The target is an L-asparaginase N-terminal domain-containing protein from Wolinella succinogenes: MITVINTGGTFNKIYDKVKGELVIYPNCDVIEEVIAKSFYNNIDLRVTGLIYKDSLYMNDEDRAELLKKLELVQTRDVVVVHGTDTMDVSAEYIRTHAPHIAASKRIIFTGAMKPYTIEPAEATSNLTLAIGFLLYAEPKSGIYVAMNGVLGEAEKIVKDRTSGKFIFA

The starting design is a 69-residue minibinder: QIYEIRSRDDLLAFLSSAYERLKARGADDLDLRPLEKAIGRLRSGGFSSYNIAEAFRSFIFAANSLRRQ

The site is a largely hydrophobic surface along the target's helix from Ala121 to Ala137, flanked by Ser38, Phe39, Asn42 and Ile43, and by strand residues Leu151 and Phe168. The binder lays helix 3 along the target helix, sets helix 1 against target Tyr136, and reaches the strands with its N-terminal loop. All structures and outcomes here are computed, not measured, and reflect a model's view of the interface. Each step mutates the running best, initially the starting design, and is compared with it.

Step 1 is Arg6Leu, and computed binding drops sharply. In the binder's N-terminal loop, Arg6 lies against target Phe168, while the variant cannot be placed reliably. Arginine can rest its long chain and flat, charged tip on an aromatic ring, which leucine may be unable to imitate.

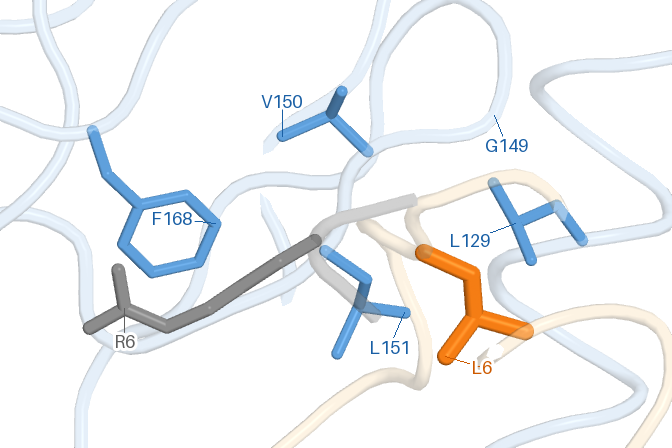
Arg6Leu overlaid on the earlier pose near target Leu151 and Phe168, with the old side chain gray, the new one orange and target residues blue. Throughout, dashed lines are the polar contacts of just the one model drawn; only those that persist from model to model count as bonds in the text.

Step 2 pairs Arg6Lys with Ala53Leu and gives a far poorer predicted binder, with no dependable pose. Lysine keeps the charge beside target Phe168 but lacks arginine's flat tip. Ala53, in helix 3, sits against target Thr124 and Ser125, where leucine may not fit. Either mutation could be responsible.

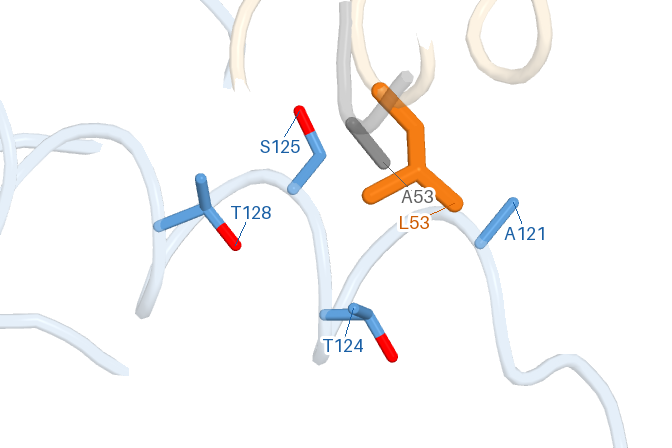
Ala53Leu with target Ala121, Thr124, Ser125 and Thr128.

In step 3, Ala18Ser is predicted to bind much more weakly. Both side chains touch target Tyr136 from helix 1, and binder Ile60 even gains contact with target Ile43, so the contacts do not explain the loss. Perhaps a hydroxyl is unwelcome against the ring, or serine weakens the helix.

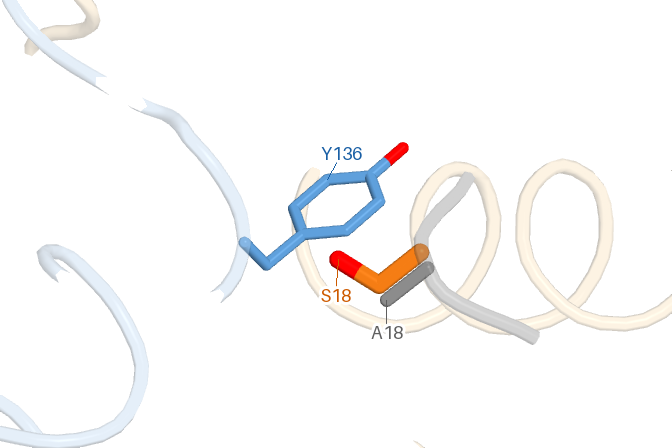
Ala18Ser beside target Tyr136.

Step 4, Ile5Phe, underperforms badly in silico. Ile5 secures the binder's loop to target Leu151 through both side-chain packing and a backbone-to-backbone hydrogen bond. The variant's placement is uncertain, but a rigid ring may be too bulky here.

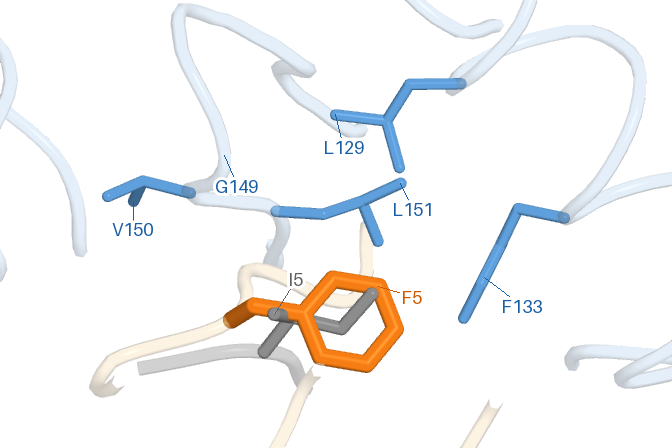
Ile5Phe overlaid on the earlier pose, with target Leu129, Phe133 and Leu151.

Step 5 combines Arg6Ile and Arg21Thr, which together are expected to reduce affinity greatly. Arg6 normally meets target Phe168, while Arg21 in helix 1 leans on target Tyr136 and hydrogen bonds to its backbone. Both replacements are short and branched and may not reach as far, though no credible pose emerges to show this.

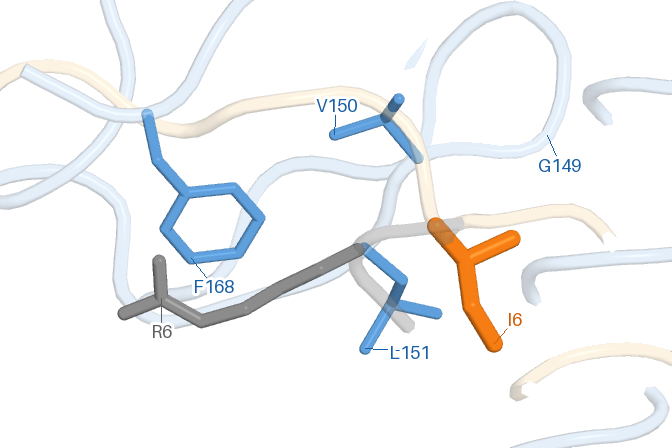
Arg6Ile overlaid on the earlier pose, near target Val150, Leu151 and Phe168.

With Phe56Trp in step 6, computed binding falls steeply. Phe56, in the middle of helix 3, rests on target Thr128 and Leu129. Tryptophan keeps both and adds target Gly132, but binder Ile52 loses target Ser125. The larger ring plausibly props the helices apart.

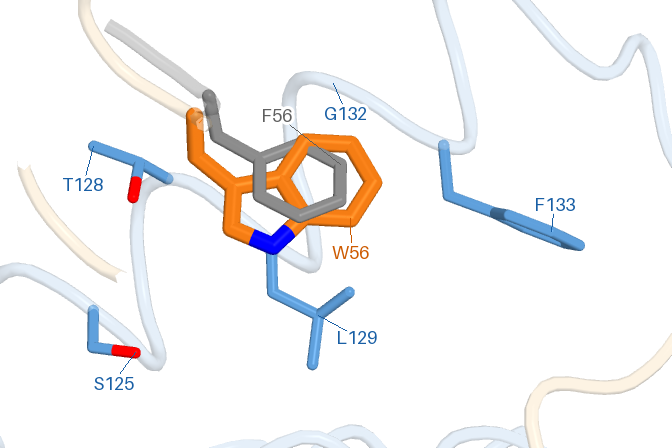
Phe56Trp with target Ser125, Thr128, Leu129 and Gly132.

Step 7 brings Glu4Ile and Arg21Lys, and the result is a much poorer predicted binder. Isoleucine cannot form the salt bridge that binder Glu4 makes with target Lys156, and lysine changes the group presented to target Tyr136. Without a trustworthy pose or either mutation alone, the cause stays open.

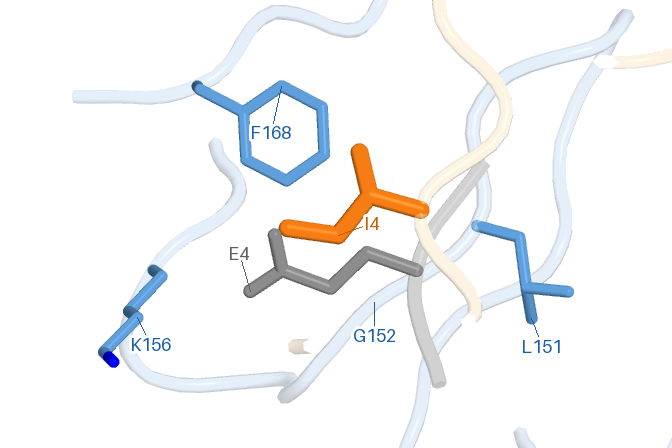
Glu4Ile with target Leu151, Lys156 and Phe168.

Step 8, Arg57Ile, is predicted to bind more tightly. From helix 3, arginine contacts only target Ser38, whereas isoleucine also reaches target Phe39 and Thr128. A compact hydrophobic side chain seems to fill this corner better than a long charged one. The gain comes despite losing the Glu4 salt bridge and some packing by binder Phe14 and Asn64, so that bridge looks dispensable. Arg57Ile is carried forward in the new running best.

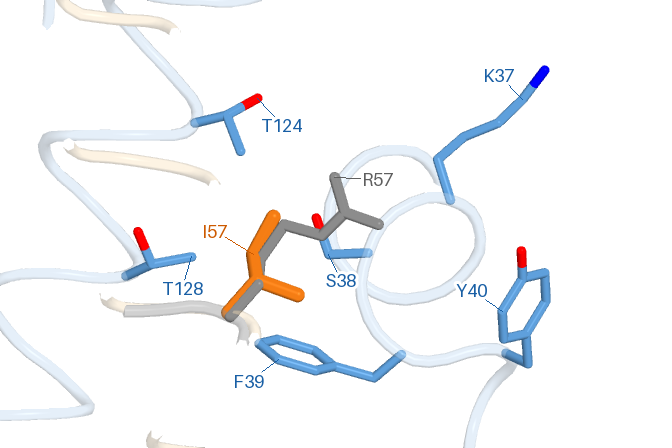
Arg57Ile with target Ser38, Phe39 and Thr128.

Step 9 tries Ile5Phe on this background, and computed binding goes far down. This time there is a pose: phenylalanine keeps the packing and backbone bond with target Leu151 and adds target Leu129. The contacts show no obvious defect, so a poor shape match remains only an inference.

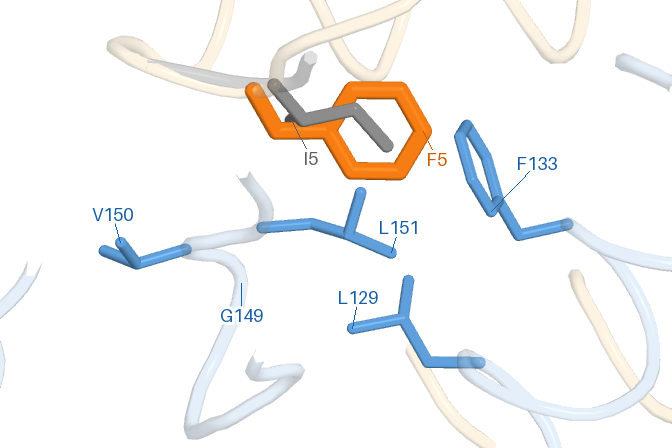
Ile5Phe with target Leu129, Phe133 and Leu151.

In step 10, Tyr3Thr with Asn64Met leaves predicted binding about the same. Loop position 3 only grazes the target with either residue. Near the end of helix 3, methionine extends Asn64's contact with target Ile43 to target Asn42 and Leu135. The added packing brings no net benefit, and neither mutation is kept.

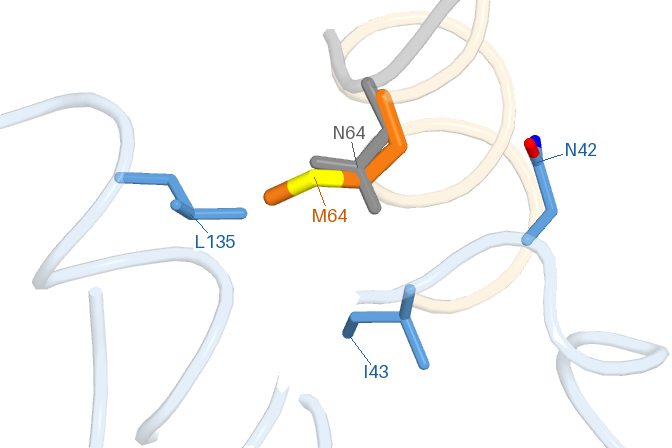
Asn64Met with target Asn42, Ile43 and Leu135.

Step 11, Phe59Asn, is expected to weaken affinity considerably. Phe59 in helix 3 covers target Gly132 and touches Tyr136. Asparagine gains a hydrogen bond with that tyrosine but loses the glycine, and binder Arg21 stops packing on the tyrosine. Glycine leaves an open patch on a helix, and a broad ring probably covers it better than a small amide.

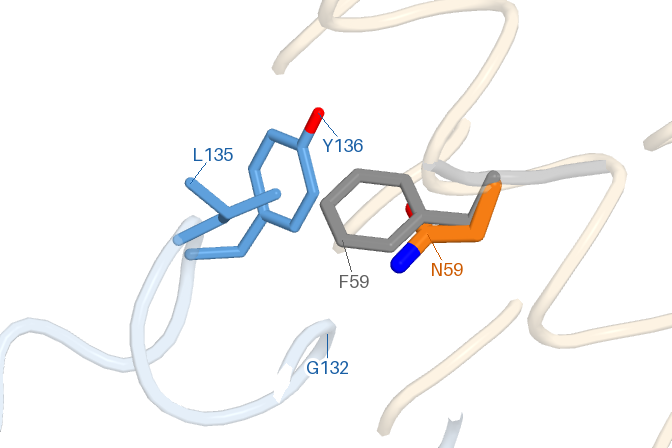
Phe59Asn with target Gly132, Leu135 and Tyr136.

Step 12 joins Ile5Met and Ser49Asn, and the pair underperforms in silico. Methionine keeps the interactions with target Leu151 and adds Leu129, as phenylalanine did. At the start of helix 3, asparagine retains serine's contact with target Ala121, adds Glu122 and hydrogen bonds to Ser125. Earlier results cast suspicion on position 5, but the effects are not separated.

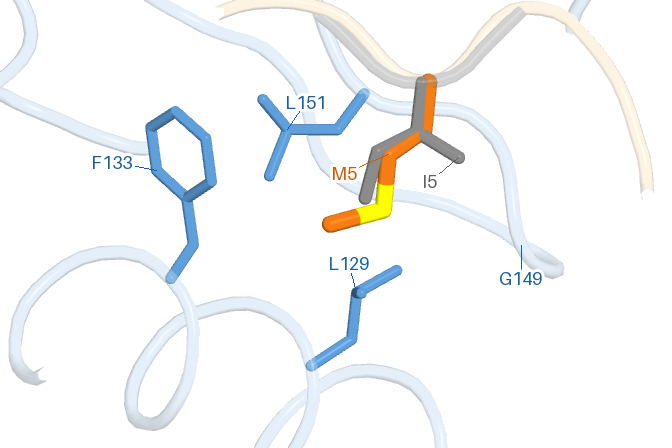
Ile5Met with target Leu129, Phe133 and Leu151.

For step 13, Ile60Phe, the prediction is much weaker binding. Ile60 in helix 3 nestles among target Phe39, Thr128, Ile131, Gly132 and Leu135. Phenylalanine trades Leu135 for target Ile43, which binder Asn64 no longer touches. This hollow appears to suit a branched aliphatic group better than a flat ring.

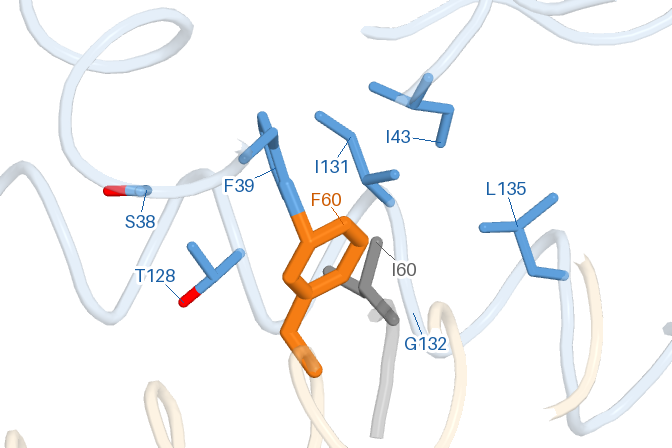
Ile60Phe among target Phe39, Ile43, Thr128, Ile131, Gly132 and Leu135.

Step 14, Phe56Leu plus Asn64Gln, lowers computed binding by a wide margin. Leucine still meets target Thr128 and Leu129, though with less surface to offer, and glutamine only brushes target Asn42, Ile43 and Leu135. Underfilling at position 56 is plausible, but the glutamine may contribute too.

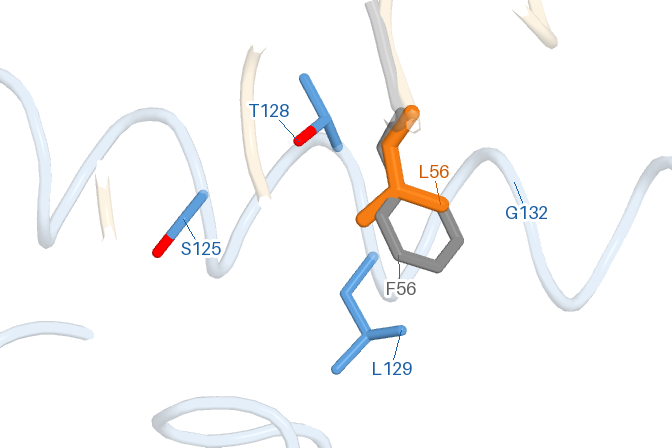
Phe56Leu with target Thr128, Leu129 and Gly132.

Asn64Ser, step 15, makes a poorer predicted binder. Serine touches target Asn42 and hydrogen bonds to its backbone, but gives up target Ile43. Reach may matter here, since the variant carrying methionine kept Ile43 and held level, while the one carrying glutamine scarcely touched it.

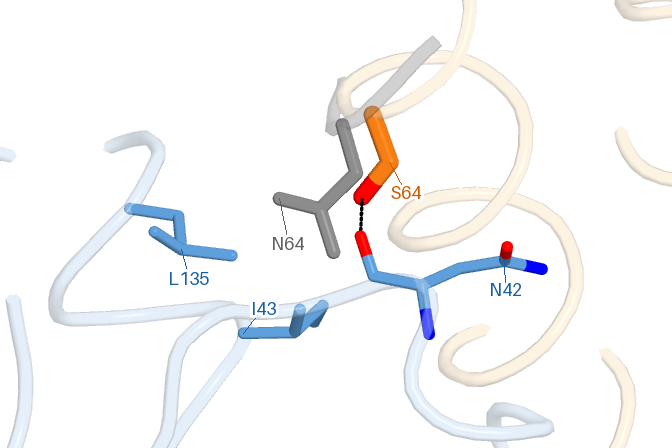
Asn64Ser with target Asn42, Ile43 and Leu135.

Step 16 is Ser49Asp, and computed binding is essentially unchanged. Aspartate keeps target Ala121, adds Glu122 and hydrogen bonds to Ser125, but brings its negative charge near target Glu119. These effects may cancel, and the mutation is not kept. Asparagine made similar contacts, which hints that Ile5Met was the costlier part of step 12.

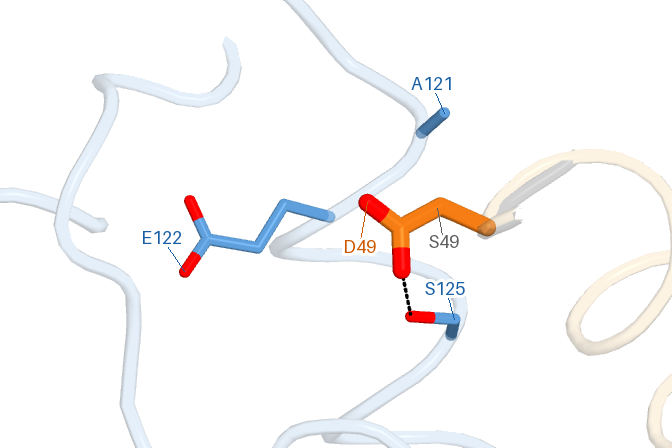
Ser49Asp with target Ala121, Glu122 and Ser125.

Step 17 makes Glu4Lys and Phe14Glu, and the variant is predicted to bind far more weakly, with no settled pose. Glu4 lies on target Phe168, and Phe14 in helix 1 meets target Phe133 and Tyr136. A carboxylate in that aromatic cluster is likely costly, though reversing the charge at position 4 could also hurt.

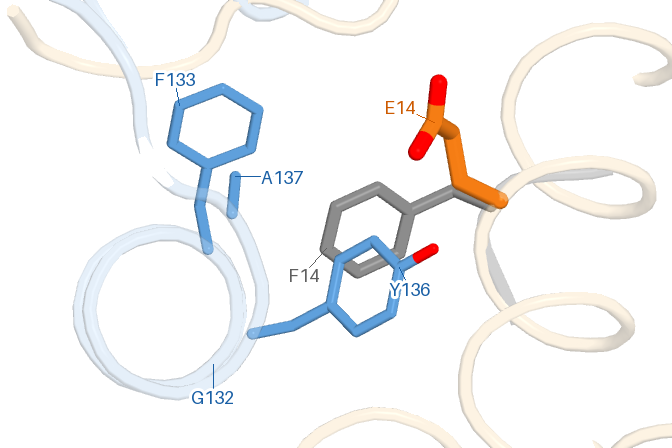
Phe14Glu overlaid on the earlier pose, with target Phe133, Tyr136 and Ala137.

In step 18, Arg21His with Phe61Ser outperforms the running best in silico. Histidine stays against target Tyr136 without arginine's hydrogen bond to its backbone, while position 61 in helix 3 is marginal to the interface before and after. Binder Ile5 gains target Phe133, binder Phe14 regains target Ala137, and binder Ser17 adds a hydrogen bond with Tyr136, although binder Asn64 loses target Ile43. The binder may be seating itself better, but neither mutation can be credited alone. Both are carried forward.

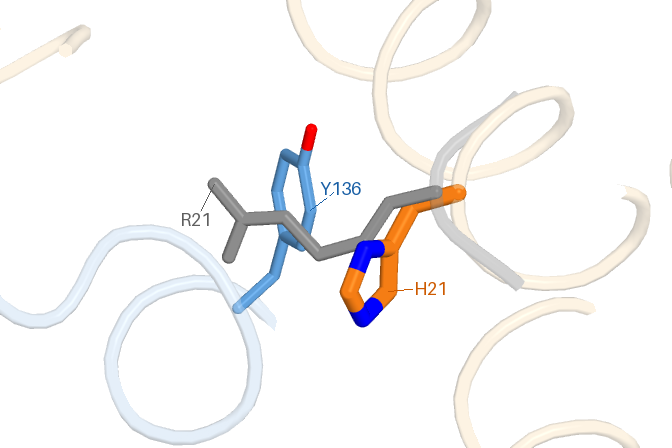
Arg21His beside target Tyr136.

Step 19 pairs Tyr3Thr with Ala63Ile, with no appreciable change in predicted binding. Position 3 remains peripheral. In helix 3, isoleucine reaches target Leu135, where alanine had no stable contact. Binder His21 and Arg67 gain hydrogen bonds, but binder Ser17 loses its hold on target Tyr136, perhaps offsetting the gains. Neither mutation is kept.

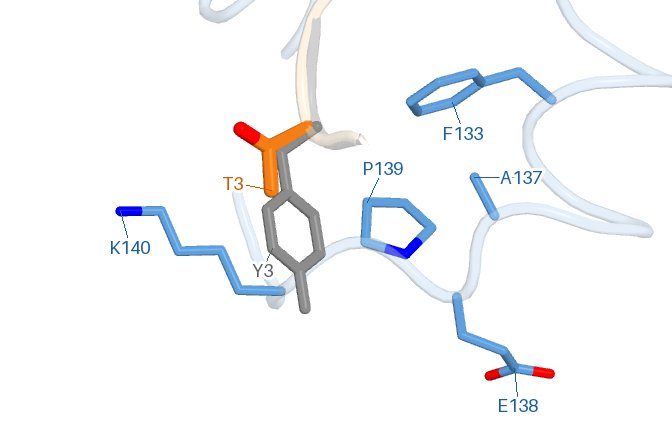
Tyr3Thr near target Phe133, Ala137 and Pro139.

The overall best carries Arg21His, Arg57Ile and Phe61Ser, and is a far better predicted binder than the start, with a confidently modelled interface: QIYEIRSRDDLLAFLSSAYEHLKARGADDLDLRPLEKAIGRLRSGGFSSYNIAEAFISFISAANSLRRQ

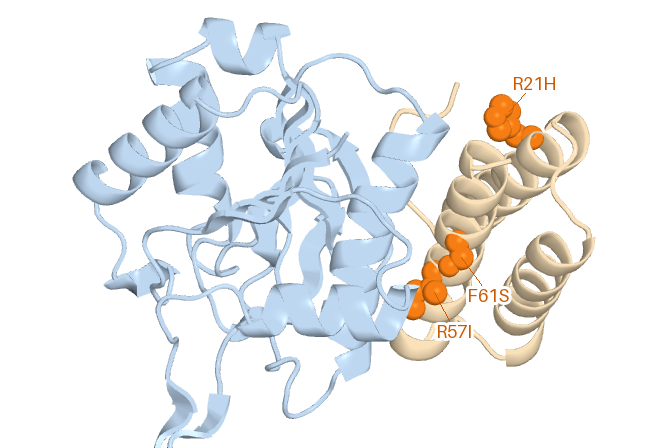
The final complex, with the target pale blue, the binder pale orange and the side chains that differ from the start as orange spheres.

For this target, the predictions favor closely fitted hydrophobic side chains on binder helix 3: phenylalanine at 56 over target Thr128 and Leu129, phenylalanine at 59 over target Gly132, and isoleucines at 57 and 60 toward target Phe39. Around target Tyr136, they favor binder Phe14, a hydrogen-bonding Ser17 and a small nonpolar Ala18, with His21 supported only alongside Ser61. In the binder's loop, they favor Ile5 on target Leu151 and Arg6 on target Phe168. Binder positions 3, 49 and 63 look more tolerant, and asparagine is preferred to serine at 64.

The predictions argue against larger rings at binder positions 5, 56 and 60, and against polar replacements at 18 and 59. Extra contacts and hydrogen bonds are not enough in themselves, since several variants gain them while computed binding stays level or falls.